Recognition of a Streptomyces DinB family protein by a minibinder

The target was a DinB family protein from Streptomyces. Its binding site combined helices bearing aromatic and histidine side chains with flanking loops, one of them rich in acidic residues.

Target sequence: MAPSLERPPFQADERTALIGWLDLQRQILRWKCEGLSEEDARRSVVPTSPAMTMAGLISHMRWVEHTWLEVLFLGGDETVNPAFGESEEDDDWRTDGVPLEQLLVDYESQCARSNEIVATASLDDTGRHPKYGDGEIDLRWMLIHLIEETGRHAGHADIVRELIDGSKGYY

The starting design was a minibinder of 69 residues: MRPKSLKQQLVDLVQFMDAEEAVRVAKEFAKENGVSPEDAKDWLIFAQLVSGGPGRFSPRRLRRELEAE

Modelled complex:
Amino acid sequence: MAPSLERPPFQADERTALIGWLDLQRQILRWKCEGLSEEDARRSVVPTSPAMTMAGLISHMRWVEHTWLEVLFLGGDETVNPAFGESEEDDDWRTDGVPLEQLLVDYESQCARSNEIVATASLDDTGRHPKYGDGEIDLRWMLIHLIEETGRHAGHADIVRELIDGSKGYY
Amino acid sequence: MRPKSLKQQLVDLVQFMDAEEAVRVAKEFAKENGVSPEDAKDWLIFAQLVSGGPGRFSPRRLRRELEAE
Repeated sequence: MAPSLERPPFQADERTALIGWLDLQRQILRWKCEGLSEEDARRSVVPTSPAMTMAGLISHMRWVEHTWLEVLFLGGDETVNPAFGESEEDDDWRTDGVPLEQLLVDYESQCARSNEIVATASLDDTGRHPKYGDGEIDLRWMLIHLIEETGRHAGHADIVRELIDGSKGYY
Repeated sequence: MRPKSLKQQLVDLVQFMDAEEAVRVAKEFAKENGVSPEDAKDWLIFAQLVSGGPGRFSPRRLRRELEAE
């Protein structure tokens, strides 16, 4: 049985609609991990994109939210984020043997932090990072981008999960 | 309407490219427009963040590749 997934209201103010659509994509992504063994979570099933595993997708989306909201929007410390790392192994898809269960906890924690950031700001407020778009990109744009990217990767998760064990989504 | 900045022009130019091709194109763009390798690096980092896919070059690798002859 699919978990209870809530769509945003058919009529809502802009903030409610944006947060609701993002939450829906987050829930879909997490739902595709249900029932997956730790071994299968790390299976590479796309030969030309070996990092695109279920575990990698969860790790990546944690760091995508951190990138846009903590680093770019708040102007926070990018050195803790592997997307900004200095080595060839510093991409945000790498999981280094961290169990999927822990990756999901970390993703949920980041999503909660993301929600706190968004709650304290106007959609018209702009990012404050001096290198990566100081004053150029507003929170509205960042939320729409997060909806787009989370949804695109949920679609990747659909395919990866089907290749692993034949499970098909419906909702 | 204001014209696109050099940053926006480069980001738009390299979107949909993999990292190797994006670096090759950015080197030519930077040479033609007097953009420093450090600025081109920062702009390519941003372009990779927007793309959201795997296969990114690290900031250190981007700088090294952009400075290579």

All complexes described here were modelled, and the binding outcomes were predicted from them rather than measured.

At the start, the binder's third helix lay against target Trp68, Phe84 and Tyr132. The loop after it reached target His60, His153 and Trp93, the fourth helix met the acidic loop around target Glu86, and the first helix approached target Glu136.

The first candidate combined F46Y, L49P and G52A. In the binder's third helix, Phe46 had rested on target Trp68, Leu72 and Ile137, and Leu49 on target Thr67 and Phe84. In its loop, the Gly52 backbone had hydrogen-bonded to target His60 and His153. Predicted affinity decreased relative to the starting design, which was retained. No reliable bound arrangement emerged, so contacts could not explain the loss, although proline may have disrupted the helix.

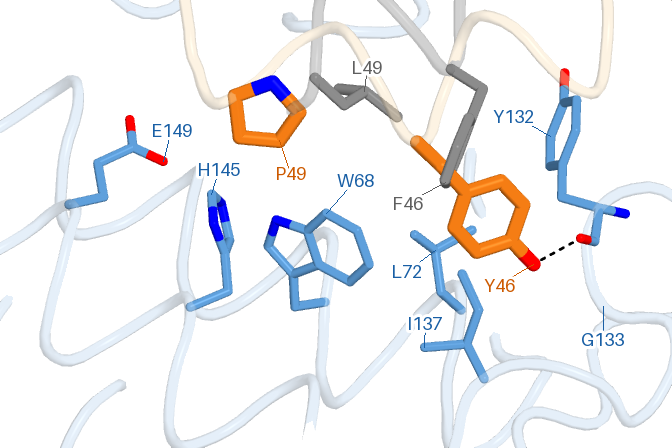
F46Y and L49P near target Trp68, Leu72, Tyr132 and Ile137, with old side chains in gray, new ones in orange and target residues in blue. Only one of the repeated predictions is pictured each time, with dashes for its possible hydrogen bonds; the text follows the consensus of the predictions, so the two can differ.

The next candidate carried P54M, replacing a binder loop proline that lay against target Trp93. It was predicted to perform like the starting design and was not kept. Methionine only grazed target Trp93 and His153, while binder Arg60 and Arg64 gained salt bridges to target Glu88, perhaps offsetting the looser packing.

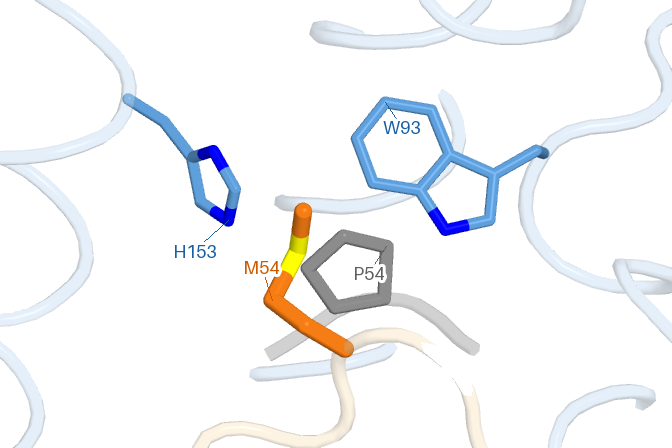
P54M beside target Trp93 and His153, with the old binder laid onto the new pose.

K7E, V50K and R61K came together. Binder Lys7 had formed a salt bridge with target Glu136, Val50 had touched target Trp68, and Arg61 had lacked a steady partner. With these swapped in, the binder ended up weaker in prediction. Its Glu7 bonded to the backbone of target Gly133 but sat near the like charge of Glu136, its Lys50 lay against target Trp68 and Trp141, and its Lys61 remained free. Either repulsion or burial of a charge could have been responsible.

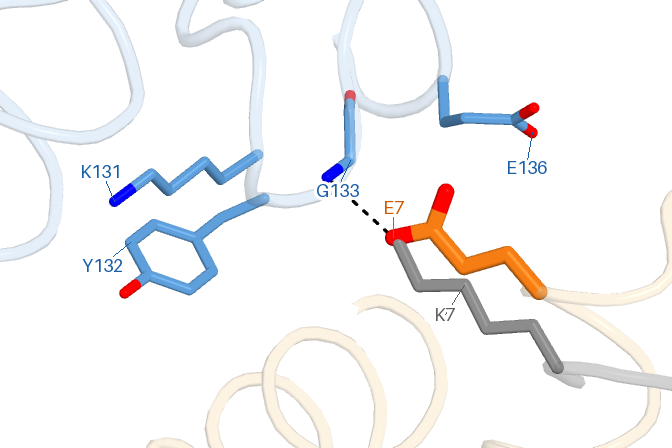
K7E near target Gly133 and Glu136.

D42N altered a third-helix aspartate that had leaned on target Lys131. Computed affinity increased over the starting design, and this became the best design so far. Binder Asn42 lay against target Tyr132, and binder Arg56, Ser58 and Arg60 gained polar contacts with target Asp90, Glu89 and Ser87, respectively, although Pro59 left target Phe84. Removing a negative charge plausibly suited this acidic site.

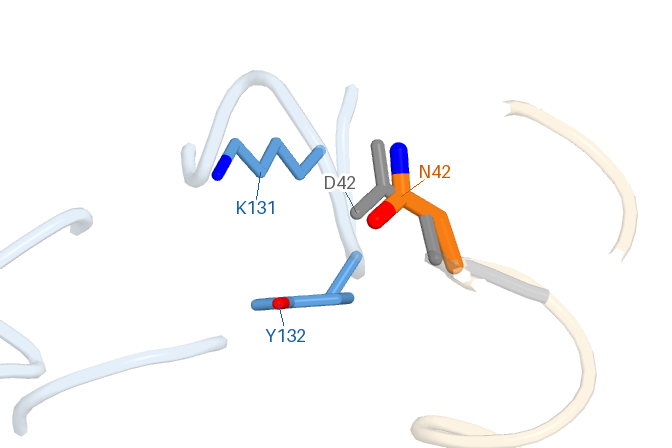
D42N beside target Lys131 and Tyr132.

K7R, A26G and F46L were added to that design. There, binder Lys7 had bonded to the backbone of target Tyr132, Ala26 in the second helix had made no steady contact, and Phe46 had touched target Trp68, Leu72, Tyr132 and Ile137. The binder bearing these mutations was predicted to outperform the best design so far and replaced it. Its Arg7 lay on target Gly133 and formed a salt bridge with Glu136, its Leu46 touched only target Ile137, and its Gly26 stayed out of contact. The charge pair may have helped, but no mutation could be credited alone.

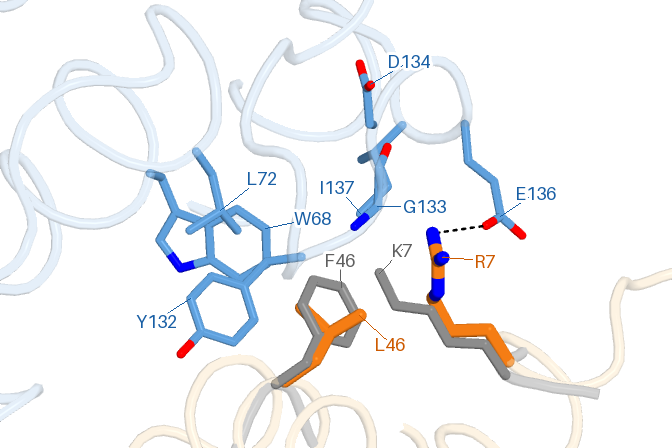
F46L and K7R with target Trp68, Leu72, Gly133, Glu136 and Ile137.

P54M was then tried in this new background, where binder Pro54 sat against target Met52 and Trp93. The swap left a weaker predicted binder. Methionine merely brushed target Glu148 and Arg152, and the binder shifted, its Gly52 trading bonds with target His60 and His153 for one with Arg152. The rigid proline had probably helped hold this version of the loop in place.

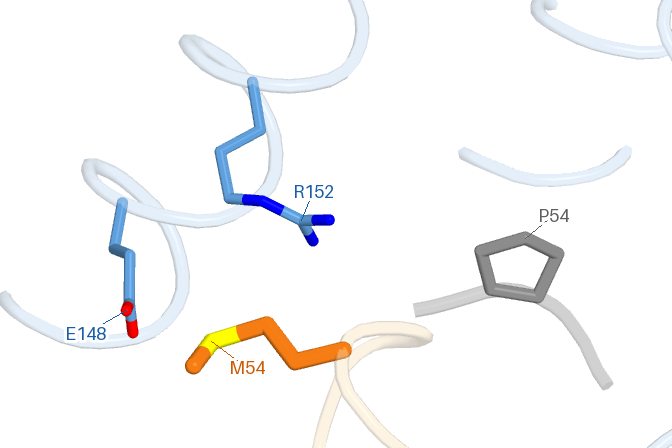
P54M near target Glu148 and Arg152, with the old binder laid onto the new pose.

Q8E changed a first-helix glutamine that had only skimmed target Glu136. Predicted affinity fell below that of the best design so far. The new carboxylate lay close to that of target Glu136, and binder Pro59 lost contact with target Gly85. Repulsion was the likely cause, suggesting that charge mattered even at the edge of the interface.

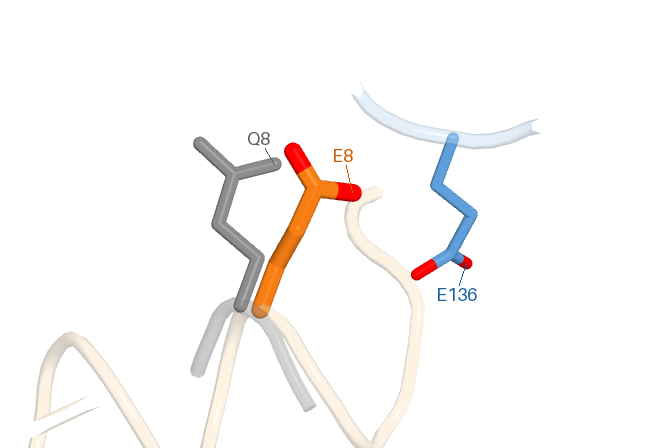
Q8E beside target Glu136.

I45N replaced a third-helix isoleucine that had rested on target Tyr132. This candidate underperformed the best design so far in the calculation. Asparagine still touched the tyrosine and added a hydrogen bond to it, but binder Arg56 and Ser58 lost backbone bonds to target Asp90 and Glu89. The new bond apparently did not repay the loss of a hydrophobic, more helix-friendly side chain.

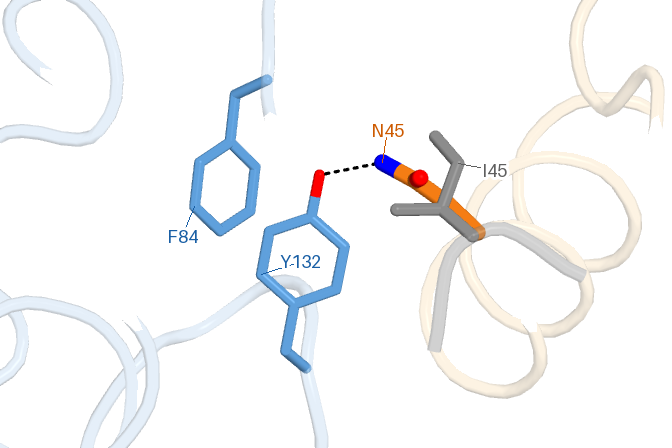
I45N with target Phe84 and Tyr132.

R7P removed the binder arginine that had touched target Gly133 and paired with Glu136. With proline swapped in, the binder was expected to bind more weakly. Proline touched target Glu136 without balancing its charge, and the distant salt bridge from binder Arg56 to target Asp92 also disappeared. Lost charge pairing, perhaps with strain in the first helix, was a reasonable explanation.

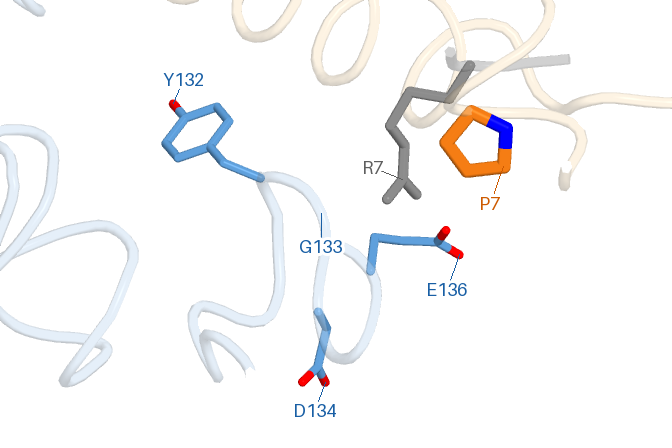
R7P near target Gly133 and Glu136.

Another candidate combined S5N, R7L and R61L. Binder Ser5 and Arg7 had both engaged target Glu136, while Arg61 had grazed target Glu89. Modelled affinity decreased against the best design so far. Binder Asn5 kept a hydrogen bond to target Glu136, but Leu7 offered that residue only packing, and Leu61 had no steady partner. The binder shifted and lost backbone bonds to target His60, Asp90 and Arg152. The missing salt bridge was again a possible cause.

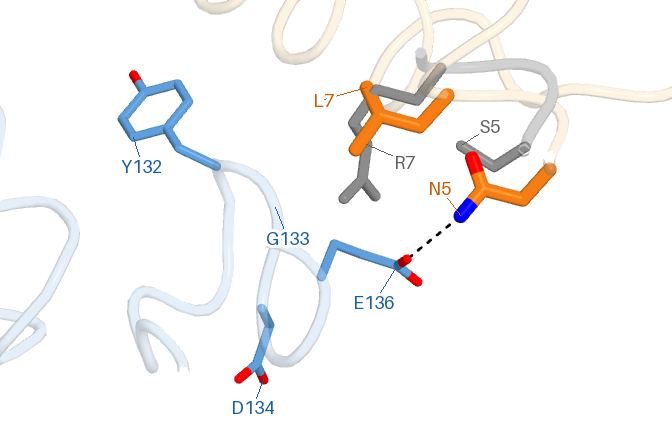
R7L and S5N near target Gly133, Asp134 and Glu136.

N42D, P54W and G55R followed. Binder Asn42 had touched target Lys131 and Tyr132, Pro54 had touched target Met52 and Trp93, and the Gly55 backbone had bonded to target Asp90. The binder bearing all three was predicted to perform like the best design so far and was not adopted. Its Asp42 kept the same neighbours, its Arg55 found no steady partner, and its Trp54 extended the packing to target Ser49. Added packing here and along the third helix may have balanced the loss of backbone bonds to target His60, Arg152 and His153.

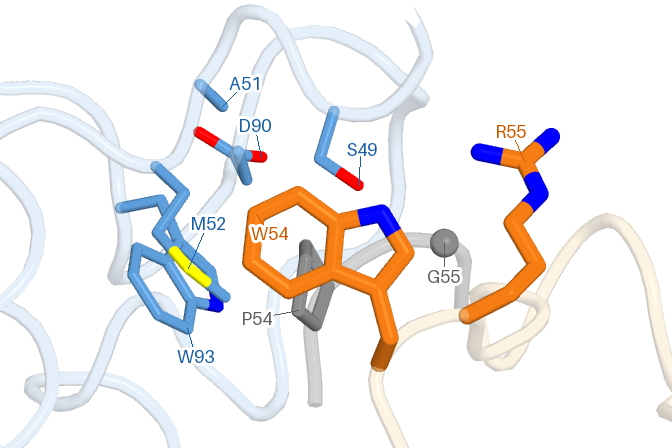
P54W and G55R with target Ser49, Met52, Asp90 and Trp93.

R7Q, Q8S and I45R altered two binder residues facing target Glu136 and the isoleucine lying on target Tyr132. These swaps gave a weaker binder in the model. Binder Gln7 and Ser8 both hydrogen-bonded to target Glu136, and Arg45 reached the backbone of target Ala83 while still touching Tyr132. The new bonds seemingly could not replace the salt bridge and the backbone bonds to target His60, Arg152 and His153, all of which were lost.

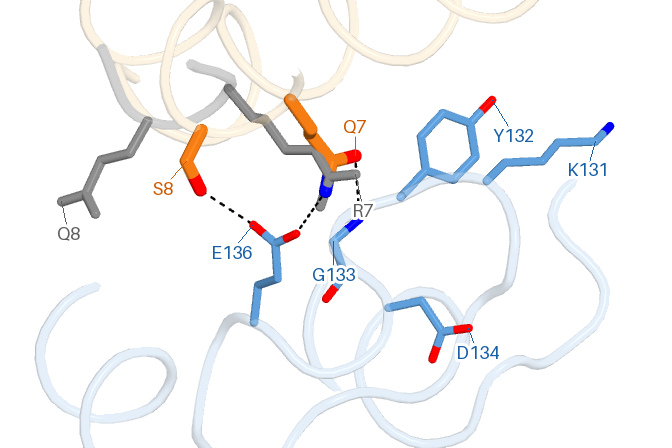
R7Q and Q8S near target Gly133 and Glu136.

L49P, P54L and S58E were tested together. Binder Leu49 had contacted target Thr67 and Phe84, Pro54 target Met52 and Trp93, and Ser58 target Ser87 and Glu89. Predicted affinity dropped sharply relative to the best design so far. The binder moved, its Pro49 and Glu58 had no steady contacts, and its Leu54 lay on target Met52 and His156. A proline within the helix and a carboxylate facing the acidic loop were both plausible liabilities.

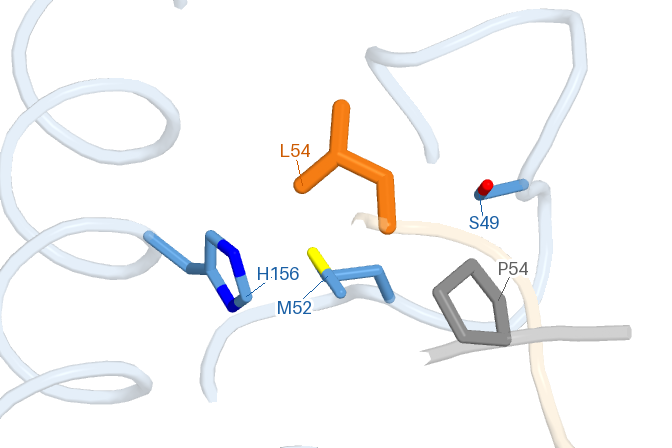
P54L near target Ser49, Met52 and His156, with the old binder laid onto the new pose.

The next candidate carried L46H, L49F and R61T. Binder Leu46 had touched target Ile137, Leu49 target Thr67 and Phe84, and Arg61, marginally, target Glu89. It was computed to underperform the best design so far by a wide margin. Binder His46 and Phe49 kept those partners, the latter adding target Trp68, while Thr61 had none. The binder shifted, however, and its Arg7 lost the salt bridge to target Glu136. The rings may have fitted this surface less well than the leucines.

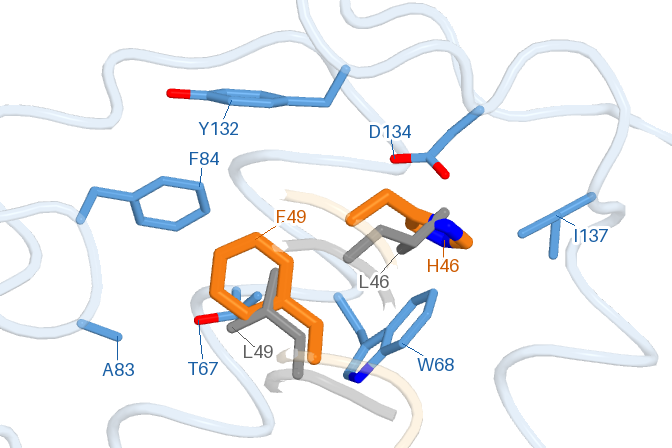
L49F and L46H with target Thr67, Trp68, Phe84 and Ile137.

S5A, V50F and R56H came next. Binder Ser5 had bonded to target Glu136, Val50 had sat against target Trp68 and Trp141, and Arg56 had paired with target Asp92. With these swapped in, predicted binding ended up far weaker. Binder Ala5 lost the hydrogen bond, and His56 kept backbone bonding to target Asp90 but no salt bridge. Binder Phe50 still touched both tryptophans, yet Leu46 left target Ile137. Crowding and lost polar contacts could each have contributed.

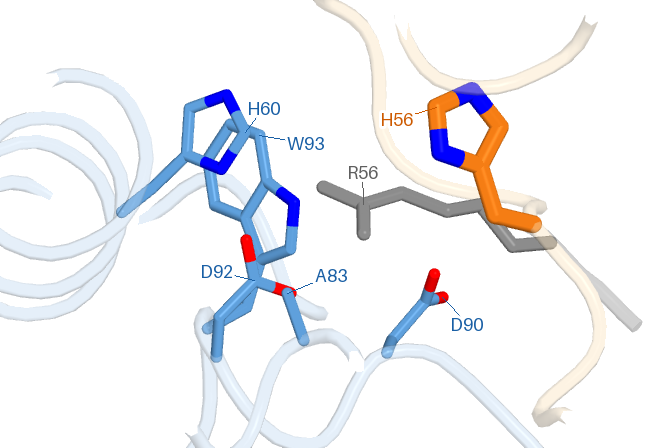
R56H near target Asp90, Asp92 and Trp93.

S51A, P54M and F57M changed the end of the third helix and the adjoining loop. The backbone of binder Ser51 had bonded to target Arg152, Pro54 had rested on target Met52 and Trp93, and Phe57 had skimmed target Glu89. Predicted affinity increased, making this the best design so far. Binder Ala51 and Met57 preserved the earlier contacts, while Met54 settled against target Ser49, Ala51, Met52 and Trp93. Because P54M alone had been unfavorable in the same background, one or both companion mutations probably allowed the methionine to fit.

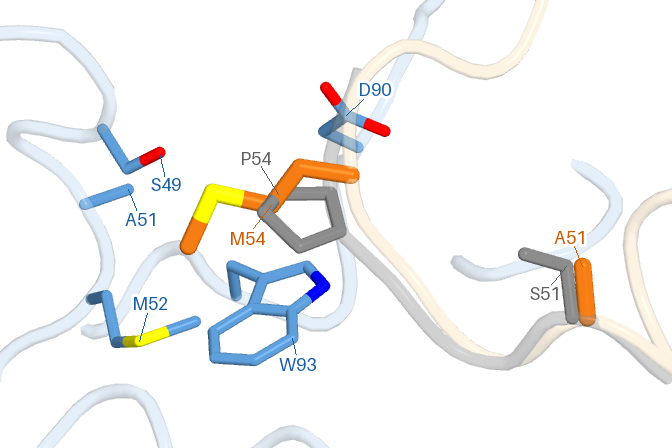
P54M and S51A with target Ser49, Ala51, Met52 and Trp93.

N42L, G52M and P59H were made on that design. Binder Asn42 had touched target Lys131 and Tyr132, Gly52 had bonded to target His60 and His153, and Pro59 had lain on target Gly85 and Glu86. The binder bearing them fell far short of the best design so far in prediction. Its Leu42 kept the same partners and its His59 moved to target Ala83. Its Met52 lay against target His145, Glu148, Glu149 and Arg152, without the glycine's hydrogen bonds. The binder shifted, and its Met54 left target Ser49 and Ala51, suggesting that the loop had little room for a side chain in place of glycine.

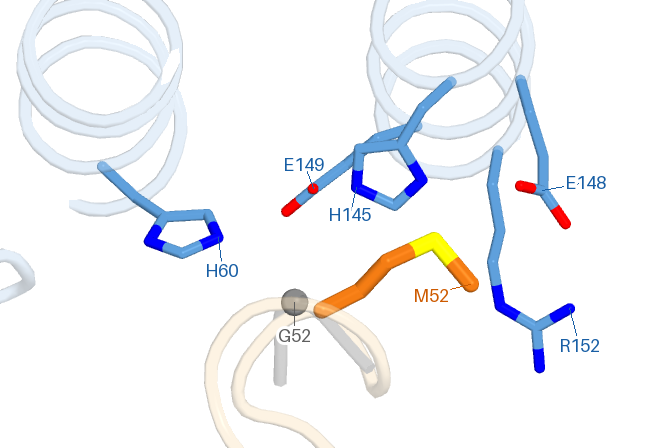
G52M with target His60, His145, Glu148, Glu149 and Arg152.

The best design overall carried K7R, A26G, D42N, F46L, S51A, P54M and F57M. It was predicted to bind far better than the starting design, and its interface was modelled with confidence.

Final sequence: MRPKSLRQQLVDLVQFMDAEEAVRVGKEFAKENGVSPEDAKNWLILAQLVAGGMGRMSPRRLRRELEAE

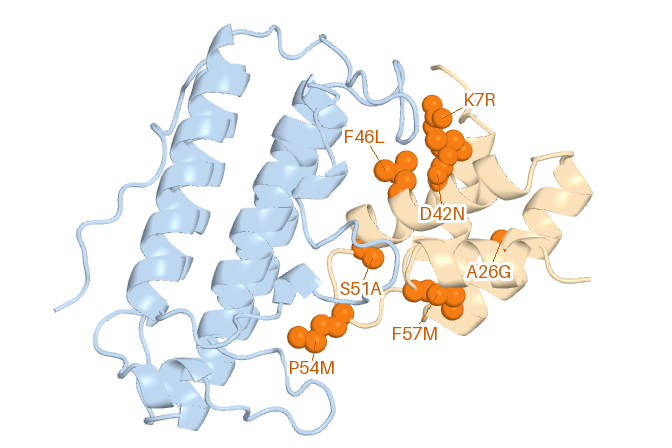
The final complex, with the target in pale blue, the binder in pale orange and side chains that differ from the start as orange spheres.

The predictions favored a binder that complemented the target's acidic loops. Binder Arg7, supported by Ser5, engaged target Glu136, while binder Arg56 and Arg63 paired with target Asp92 and Glu86, and binder Ser58, Pro59 and Arg60 lined the same acidic loop. Neutral asparagine at binder position 42 was the only improvement shown by a single mutation. Along the third helix, the predictions favored moderately sized aliphatic side chains: Ile45 on target Tyr132, Leu46 on target Ile137, Leu49 on target Thr67 and Phe84, and Val50 on target Trp68 and Trp141. In the binder's loop they favored Gly52, with its backbone bonded to target His60 and His153, and Met54 only when accompanied by S51A and F57M.

Single mutations argued against an acid at binder position 8, proline at 7 and asparagine at 45. Less certainly, since the evidence came from combined mutations, the predictions also disfavored other uncharged or acidic residues at 7, proline or phenylalanine at 49, charge or bulk at 50, a side chain at 52, loss of the arginine at 56 and an acid at 58.